User: The target is a DUF3006 domain-containing protein from Coriobacteriales.

Target sequence: MRGIVDRIEEGYAVVEHDDLTFSDIPLRELSPEIAQGDCIHLVDGRWTIDRNRTESRKRHITEKMRQLFRES

Starting nanobody, numbered sequentially: QVKLEESGGGSVQAGGSLRLSCAASGHASGLLVMGWFRQVPGKEREGVARIGIVDGDTWYADSVRDRFTISQDNAKNTVYLQMNSLKLEDTAIYYCTLFAISLVTGEVTAIVWGQGTQVTVSS

In silico complex, binder last:
């Protein structure tokens, strides 16, 4: 199971999954550095940050914003 | 849906300062980026500055770098553009914008524009 952190609330993260459903995951079950946009996947019953996927998506979004603002 | 309320525009002499404000109301999912574009009549809109709402990452157009500062107040869902050392060429209509980007697809899912705020710099 995979998901992307949509936002951090008090005590939990709201996570959107690939099937477009949402879950509230308690922060105690996530890495303490968890943040919006982190890609996570379930490994042996534990939520783990997929750092390569997270960075790849961050770069894609940054390039999109560069295009929209006509950054050089 | 998200709505943007802009304020803070007006007239000022060259070398002066203005502070624009943009308050967002409503909710959107995804990565949110807020900022300003400006438009001189007869020309295309150009990006001025932007800030990522959660990560605080900023960007400035070269023409305003070192003179303008974008910032946010998360408690008020408001972003600010502090405009210092204003020049005649800064005269334009300034539009607050919000971009929502799907964290799943990486595509822009919403673009919201403010009503536009006139900034006039005179000598």
């Amino acid at each position: 199971m995979r998901g992307i952190v949509d936002r951090i609330e008090e005590g939990y993260a709201v996570v959107e999954h690939d099937d477009l459903t949402f879950s509230d995951i308690p922060l105690r079950e996530l890495s303490p550095e968890i943040a919006q946009g982190d890609c996570i996947h379930l490994v042996d019953g534990r939520w783990t940050i997929d750092r390569n996927r997270t960075e790849s998506r961050k770069r894609h979004i940054t390039e999109k914003m560069r295009q929209l603002f006509r950054e050089s | 849906q998200v709505k943007l309320e802009e304020s803070g525009g007006g007239s000022v002499q060259a070398g002066g300062s203005l502070r624009l404000s943009c308050a967002a109301s409503g909710h959107a999912s995804g990565l949110l980026v807020m900022g300003w574009f400006r438009q001189v009549p007869g020309k295309e809109r150009e990006g001025v500055a932007r800030i990522g709402i959660v990560d605080g990452d900023t960007w400035y157009a070269d023409s305003v770098r070192d003179r303008f500062t974008i910032s946010q107040d998360n408690a008020k869902n408001t972003v600010y553009l502090q405009m210092n050392s204003l020049k005649l060429e800064d005269t334009a209509i300034y539009y607050c914008t919000l971009f929502a980007i799907s964290l799943v697809t990486g595509e822009v899912t919403a673009i919201v524009w403010g009503q536009g705020t006139q900034v006039t710099v005179s000598s």

Advisor: All structures and binding effects here are predictions from computer models of the interface, not measurements.

User: In the binder's CDR3, Val104 packs against target Glu16, and its backbone hydrogen-bonds to target Arg57. What does Val104 to Ile do?

Advisor: The score is essentially unchanged, so the starting design stays. Isoleucine keeps both contacts and reaches target Ile4, apparently too small an addition to matter in this setting.

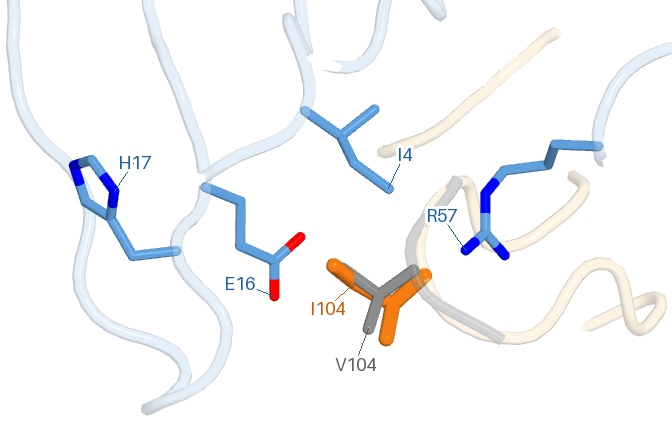
Val104 to Ile, with the old side chain gray, the new one orange, and target Ile4, Glu16, His17 and Arg57 blue. Dashes in these pictures mark polar contacts in a single prediction; the description keeps to bonds found in a majority of the models.

User: Binder Ser29, in CDR1, only grazes target Asp6. How does Ser29 to Arg fare?

Advisor: Predicted affinity holds steady. Arginine lies against target Phe22, and binder Val104 picks up target Leu20, but neither contact brings a clear benefit.

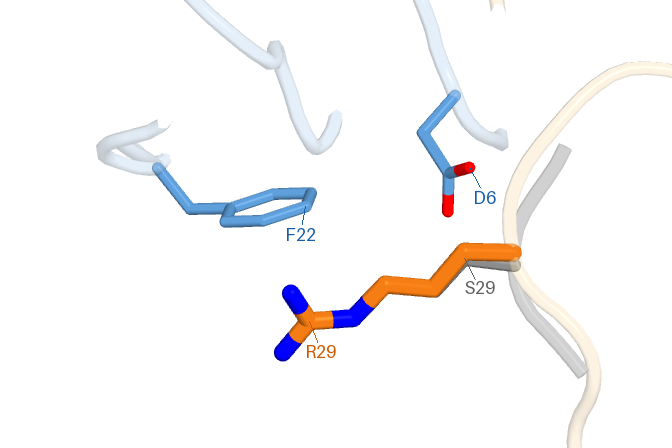
Ser29 to Arg, with target Asp6 and Phe22.

User: What about His27 to Ala? This CDR1 histidine has no lasting contact with the target.

Advisor: The predicted effect is neutral. Alanine makes no steady contact either, which suggests this side chain contributes little to the interface.

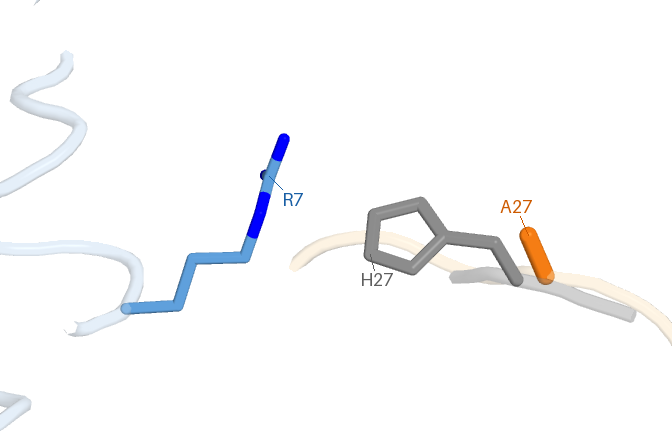
His27 to Ala, with target Arg7.

User: Gly106 in CDR3 brushes target Arg57, His60, Ile61 and Lys64. What happens with Gly106 to Tyr?

Advisor: This mutant is level with the best design so far. Tyrosine hydrogen-bonds to Arg57 and packs against it and Ile61. The target helix evidently leaves room for a ring, though the added contacts yield no predicted gain.

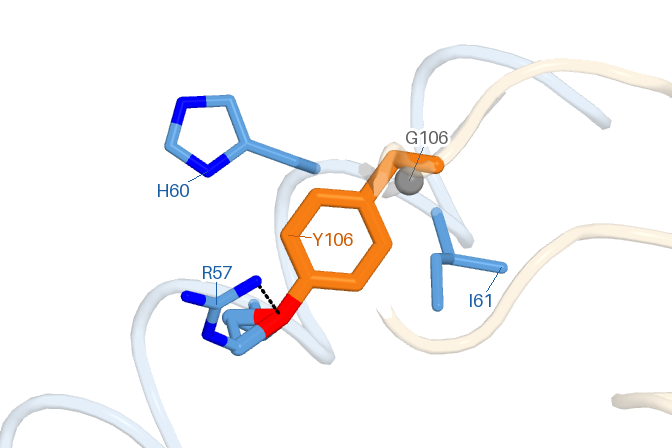
Gly106 to Tyr, with target Arg57, His60 and Ile61.

User: The backbone of Gly30, in CDR1, hydrogen-bonds to target Asp6. And Gly30 to Ser?

Advisor: The modelled interface is about as good as before. The hydrogen bond goes, leaving light contact with target Asp6 and Gln36, while binder Val104 gains target Leu20. That bond seems dispensable.

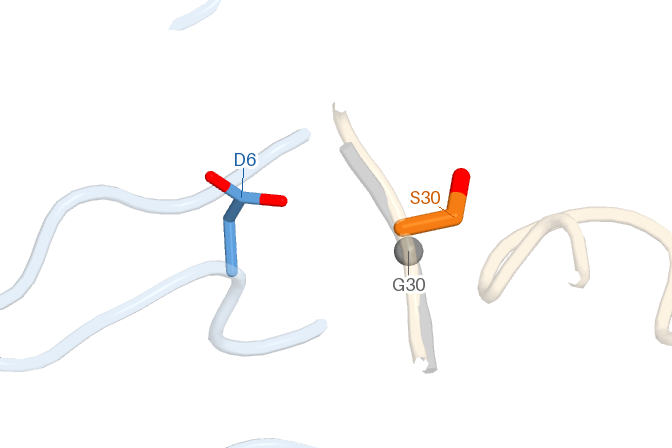
Gly30 to Ser, with target Asp6.

User: Val33, also in CDR1, rests against target Met65. What comes of Val33 to Asp?

Advisor: Predicted affinity decreases, and the substitution is dropped. The mutant cannot be placed on the target with confidence, so its contacts are unknown. A plausible cause is the cost of stripping water from a charged carboxylate beside a nonpolar methionine.

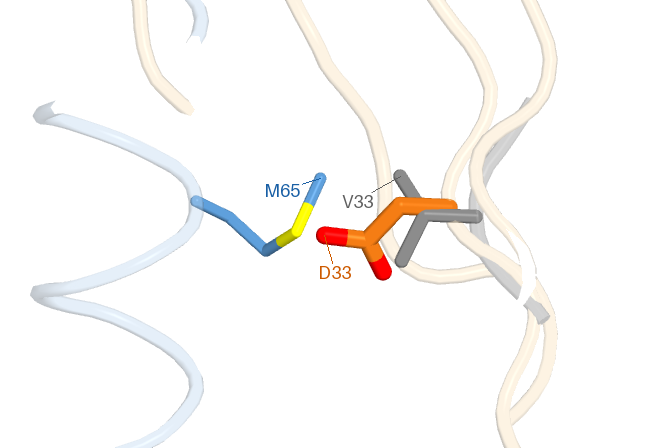
Val33 to Asp, with target Met65.

User: Back at binder Ser29, with its faint contact to target Asp6, what does Ser29 to Lys do?

Advisor: It makes no real difference to the score. Like arginine, lysine reaches target Phe22, and binder Val104 again meets target Leu20.

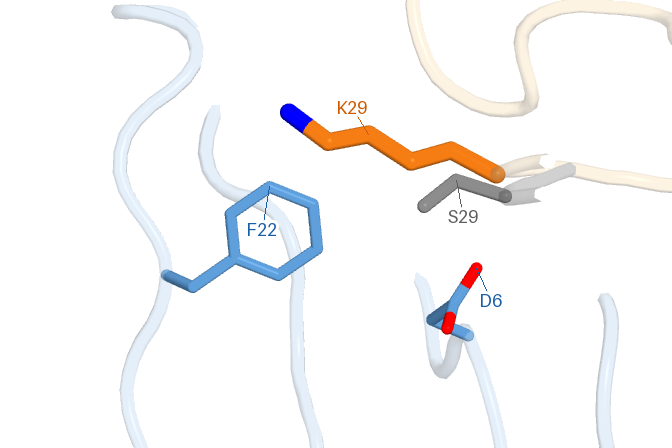
Ser29 to Lys, with target Asp6 and Phe22.

User: And Gly30 to Arg, where the binder's backbone bonds to target Asp6?

Advisor: Predicted affinity stays about the same. Arginine loses the bond and only skims Asp6, forming no salt bridge despite the opposite charges. Binder Val104 gains target Leu20 here too.

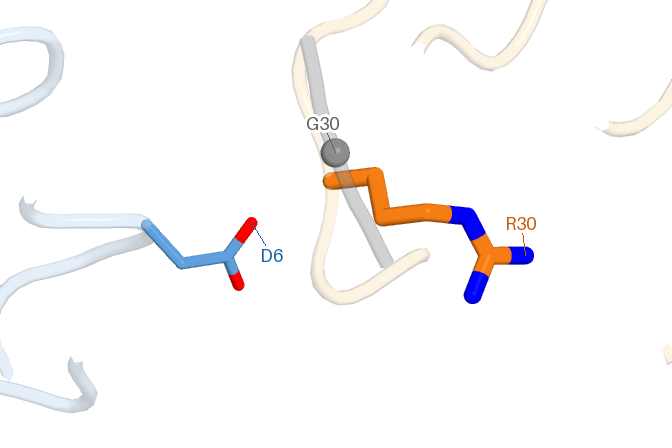
Gly30 to Arg, with target Asp6.

User: Ser102 in CDR3 has no steady partner on the target. How does Ser102 to Arg turn out?

Advisor: The modelled interface improves, and this becomes the best design so far. Arginine forms a salt bridge with target Glu16 and packs against target Leu20. Binder Val104 gains target Ile4, while binder Glu107 loses its salt bridge to target Lys64. The benefit probably comes from a long, positive side chain reaching an acid that serine could not engage.

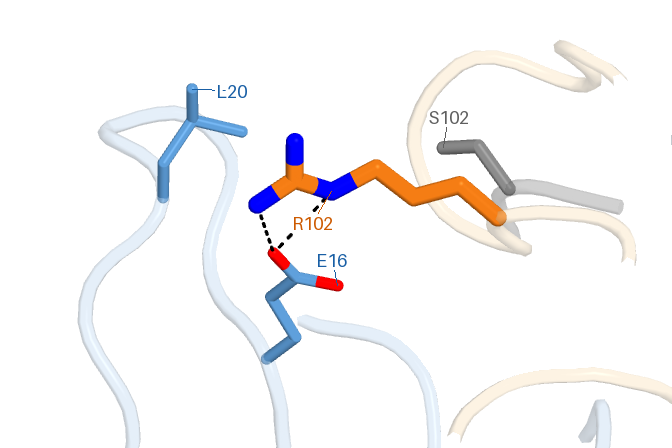
Ser102 to Arg, with target Glu16 and Leu20.

User: With Arg102 in place, Phe99 in CDR3 packs against target Leu68 and Phe69. What about Phe99 to Asp?

Advisor: The mutant is inferior by the score and is set aside. Aspartate keeps only Leu68. Binder Phe37, Arg50 and Arg102 also lose their packing on target Phe69, Met65 and Leu20, respectively. New contacts from binder Ser29 to target Phe22 and binder Ile101 to target Lys64 do not compensate. A short, charged group likely suits this oily helix face poorly.

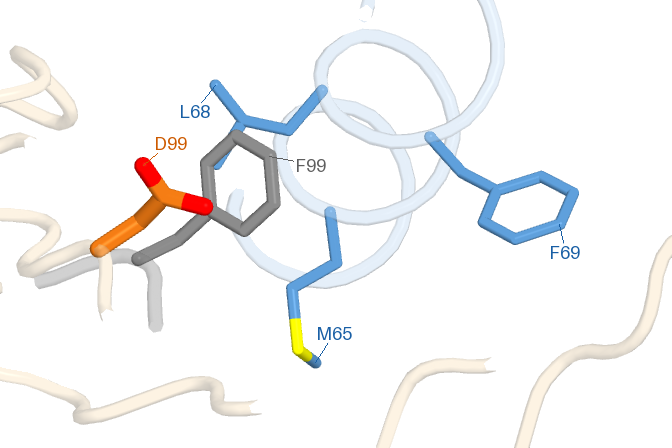
Phe99 to Asp, with target Met65, Leu68 and Phe69.

User: Binder Ser29 still just grazes target Asp6. What does Ser29 to Arg do in this background?

Advisor: Again the predicted effect is neutral. Arginine now forms a salt bridge with Asp6 and touches target Phe22, but it also sits near target Arg7. Repulsion between the positive charges may offset the attraction.

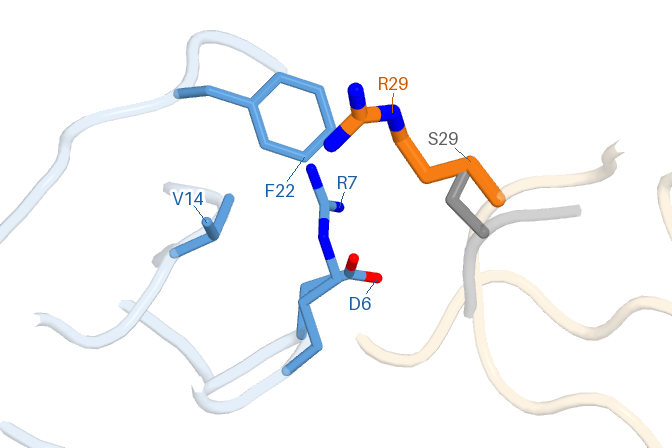
Ser29 to Arg, with target Asp6, Arg7, Val14 and Phe22.

User: Leu103 in CDR3 packs against target Ile4, Gln36 and Gly37, with a backbone hydrogen bond to Arg57. And Leu103 to Met?

Advisor: The score barely moves, so leucine stays. Methionine keeps Ile4, Gln36 and the backbone bond, trading Gly37 for target Asp6 and Ile61. Binder Arg50 also comes near the like charge of target Arg66. Either nonpolar side chain appears to fit.

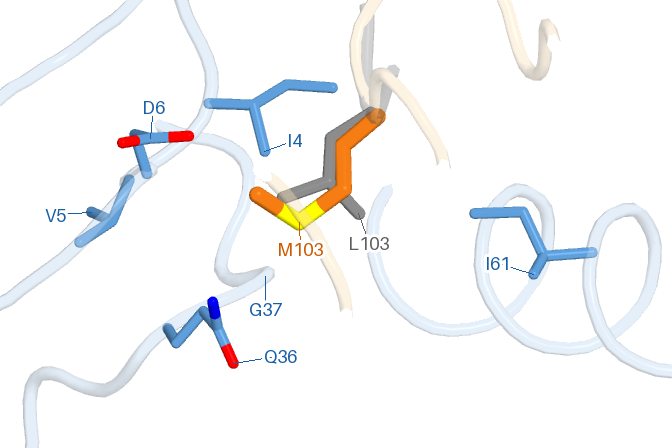
Leu103 to Met, with target Ile4, Asp6, Gln36, Gly37 and Ile61.

User: Val54 in CDR2 touches target Gln36. What follows from Val54 to Ala?

Advisor: There is no clear change in predicted affinity. Alanine still touches Gln36, so valine's extra bulk seems unnecessary.

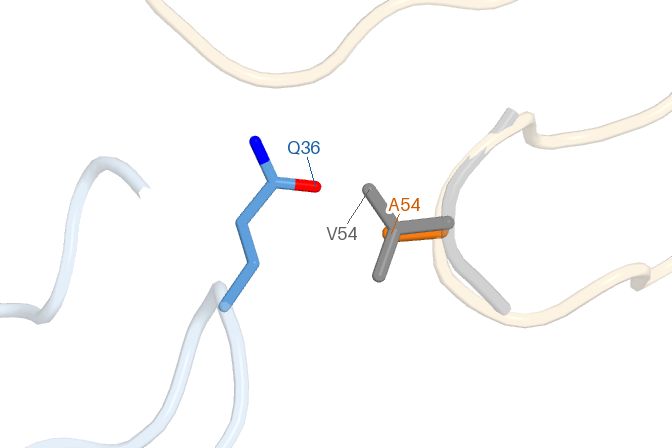
Val54 to Ala, with target Gln36.

User: Ile101 in CDR3 lies against target Ile61 and Met65. How does Ile101 to Phe compare?

Advisor: It ties with the best design so far. The ring keeps both contacts and adds target Lys64, but binder Leu103 loses its backbone bond to target Arg57. The gain and loss may cancel.

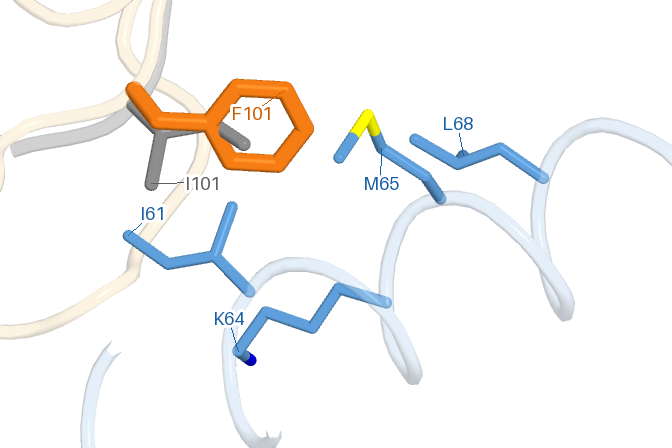
Ile101 to Phe, with target Ile61, Lys64, Met65 and Leu68.

User: Binder Val104 now packs against target Ile4 and Glu16 and keeps its backbone bond to Arg57. What does Val104 to Ile do alongside Arg102?

Advisor: Predicted affinity increases greatly, making this the best design so far. Isoleucine retains those contacts and adds target His17, Asp18 and Leu20. Binder Arg102 lets go of Leu20, and binder Leu31 of target Ile61. The same substitution was neutral with Ser102, so Arg102 may position the loop where an extra methyl group can fill the site. A substitution's value can depend on its neighbors.

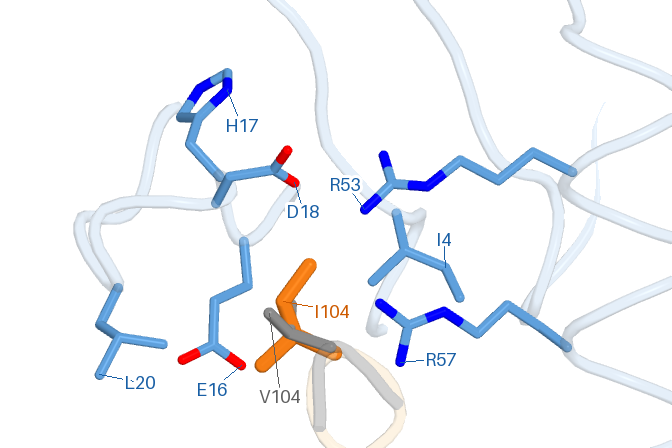
Val104 to Ile, with target Ile4, Glu16, His17, Asp18, Leu20 and Arg57.

User: Carrying Ile104 forward, binder Arg102 has its salt bridge to target Glu16. What about Arg102 to Lys?

Advisor: The predicted effect is negative, so arginine stays. Lysine keeps the salt bridge and packs against Glu16, and binder Gly30 gains a backbone bond to target Asp6, but binder Ile104 loses target Leu20. Charge alone seems insufficient: arginine's broad, flat tip may better support the neighboring packing.

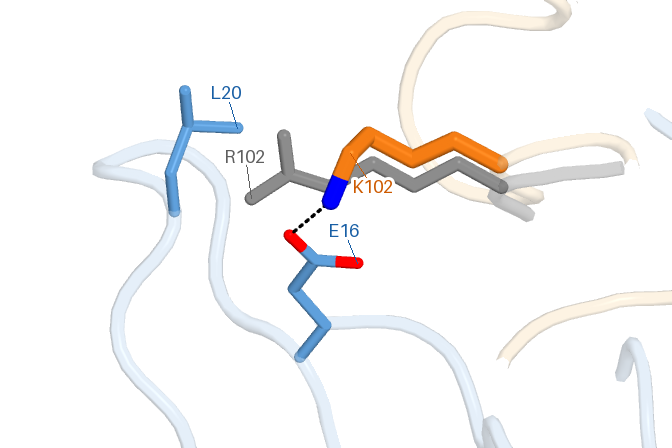
Arg102 to Lys, with target Glu16 and Leu20.

User: Binder Phe99 sits against target Leu68 and Phe69. How does Phe99 to Ile fare?

Advisor: This mutant is superior by the score and becomes the best design so far. Isoleucine holds both contacts and adds target Met65. Taken with the aspartate result, this suggests the site needs a nonpolar side chain, and that a branched one fits better than a ring.

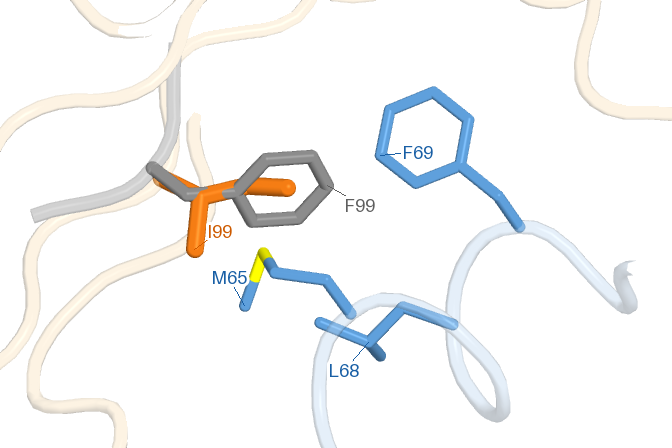
Phe99 to Ile, with target Met65, Leu68 and Phe69.

User: Arg50 in CDR2 packs against target Met65 and Phe69. What happens with Arg50 to Thr?

Advisor: The modelled interface deteriorates sharply, and the substitution is dropped. Threonine keeps Phe69 but loses Met65. Arginine makes no salt bridge to the target here, so its value probably lies in a long side chain that spans both residues.

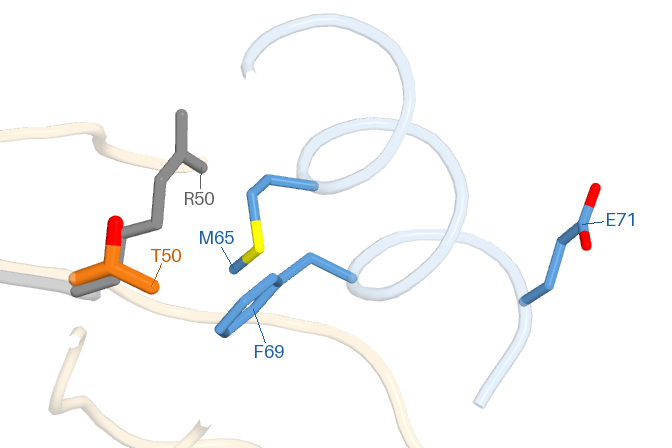
Arg50 to Thr, with target Met65, Phe69 and Glu71.

User: Binder Ile104 contacts target Ile4, Glu16, His17, Asp18 and Leu20, and its backbone bonds to Arg57. And Ile104 to Thr?

Advisor: Predicted affinity decreases steeply, so isoleucine stays. Threonine keeps Ile4, Glu16 and the backbone bond but loses the other contacts. Smaller and more polar, it likely underfills the site, much as valine does.

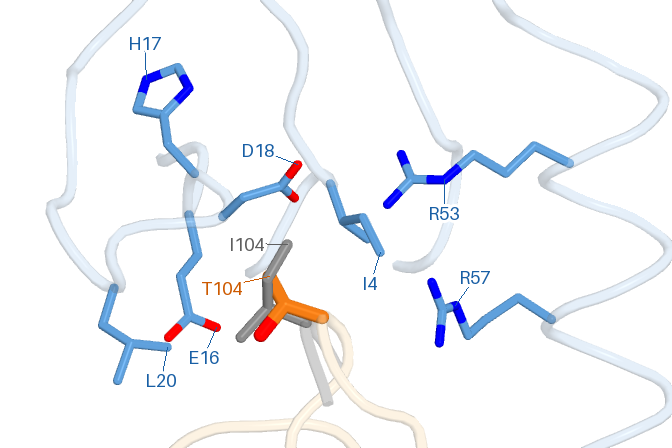
Ile104 to Thr, with target Ile4, Glu16, His17, Asp18, Leu20 and Arg57.

User: Which design is best overall, and what does this target want from a binder?

Advisor: The best combines Ser102 to Arg, Val104 to Ile and Phe99 to Ile. It is far superior to the start by the score, and its interface is predicted with confidence.

Final sequence: QVKLEESGGGSVQAGGSLRLSCAASGHASGLLVMGWFRQVPGKEREGVARIGIVDGDTWYADSVRDRFTISQDNAKNTVYLQMNSLKLEDTAIYYCTLIAIRLITGEVTAIVWGQGTQVTVSS

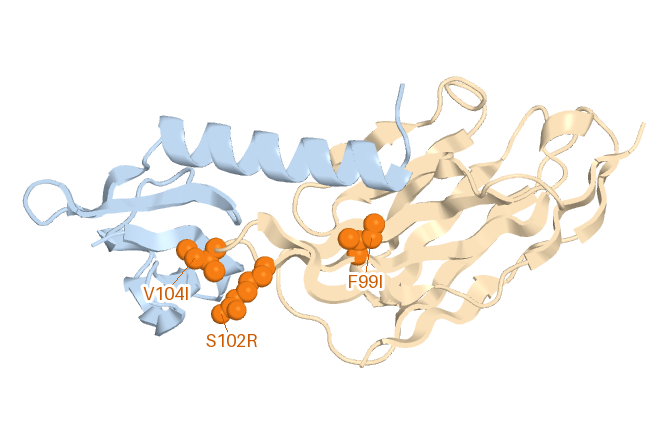
The final complex, with the target pale blue, the binder pale orange, and side chains that differ from the start as orange spheres.

The predictions favor covering the target's nonpolar helix face of Ile61, Met65, Leu68 and Phe69. Binder Val33, Ile99 and Ile101 supply nonpolar packing there, the long Arg50 spans target Met65 and Phe69, and binder Phe37 and Trp59 also meet Phe69.

They also favor arginine at binder position 102, paired with target Glu16, together with isoleucine at 104 against target Ile4, Glu16, His17, Asp18 and Leu20. Leucine or methionine suits position 103. In the final model, the backbones of binder 103 and 104 bond to target Arg57, and binder Glu107 again pairs with target Lys64.

The substitutions tried at binder positions 27, 29, 30, 54 and 106 make little predicted difference, even when they add contacts. The predictions argue against aspartate at 33 or 99, lysine in place of Arg102, and above all the short, polar threonine at 50 or 104.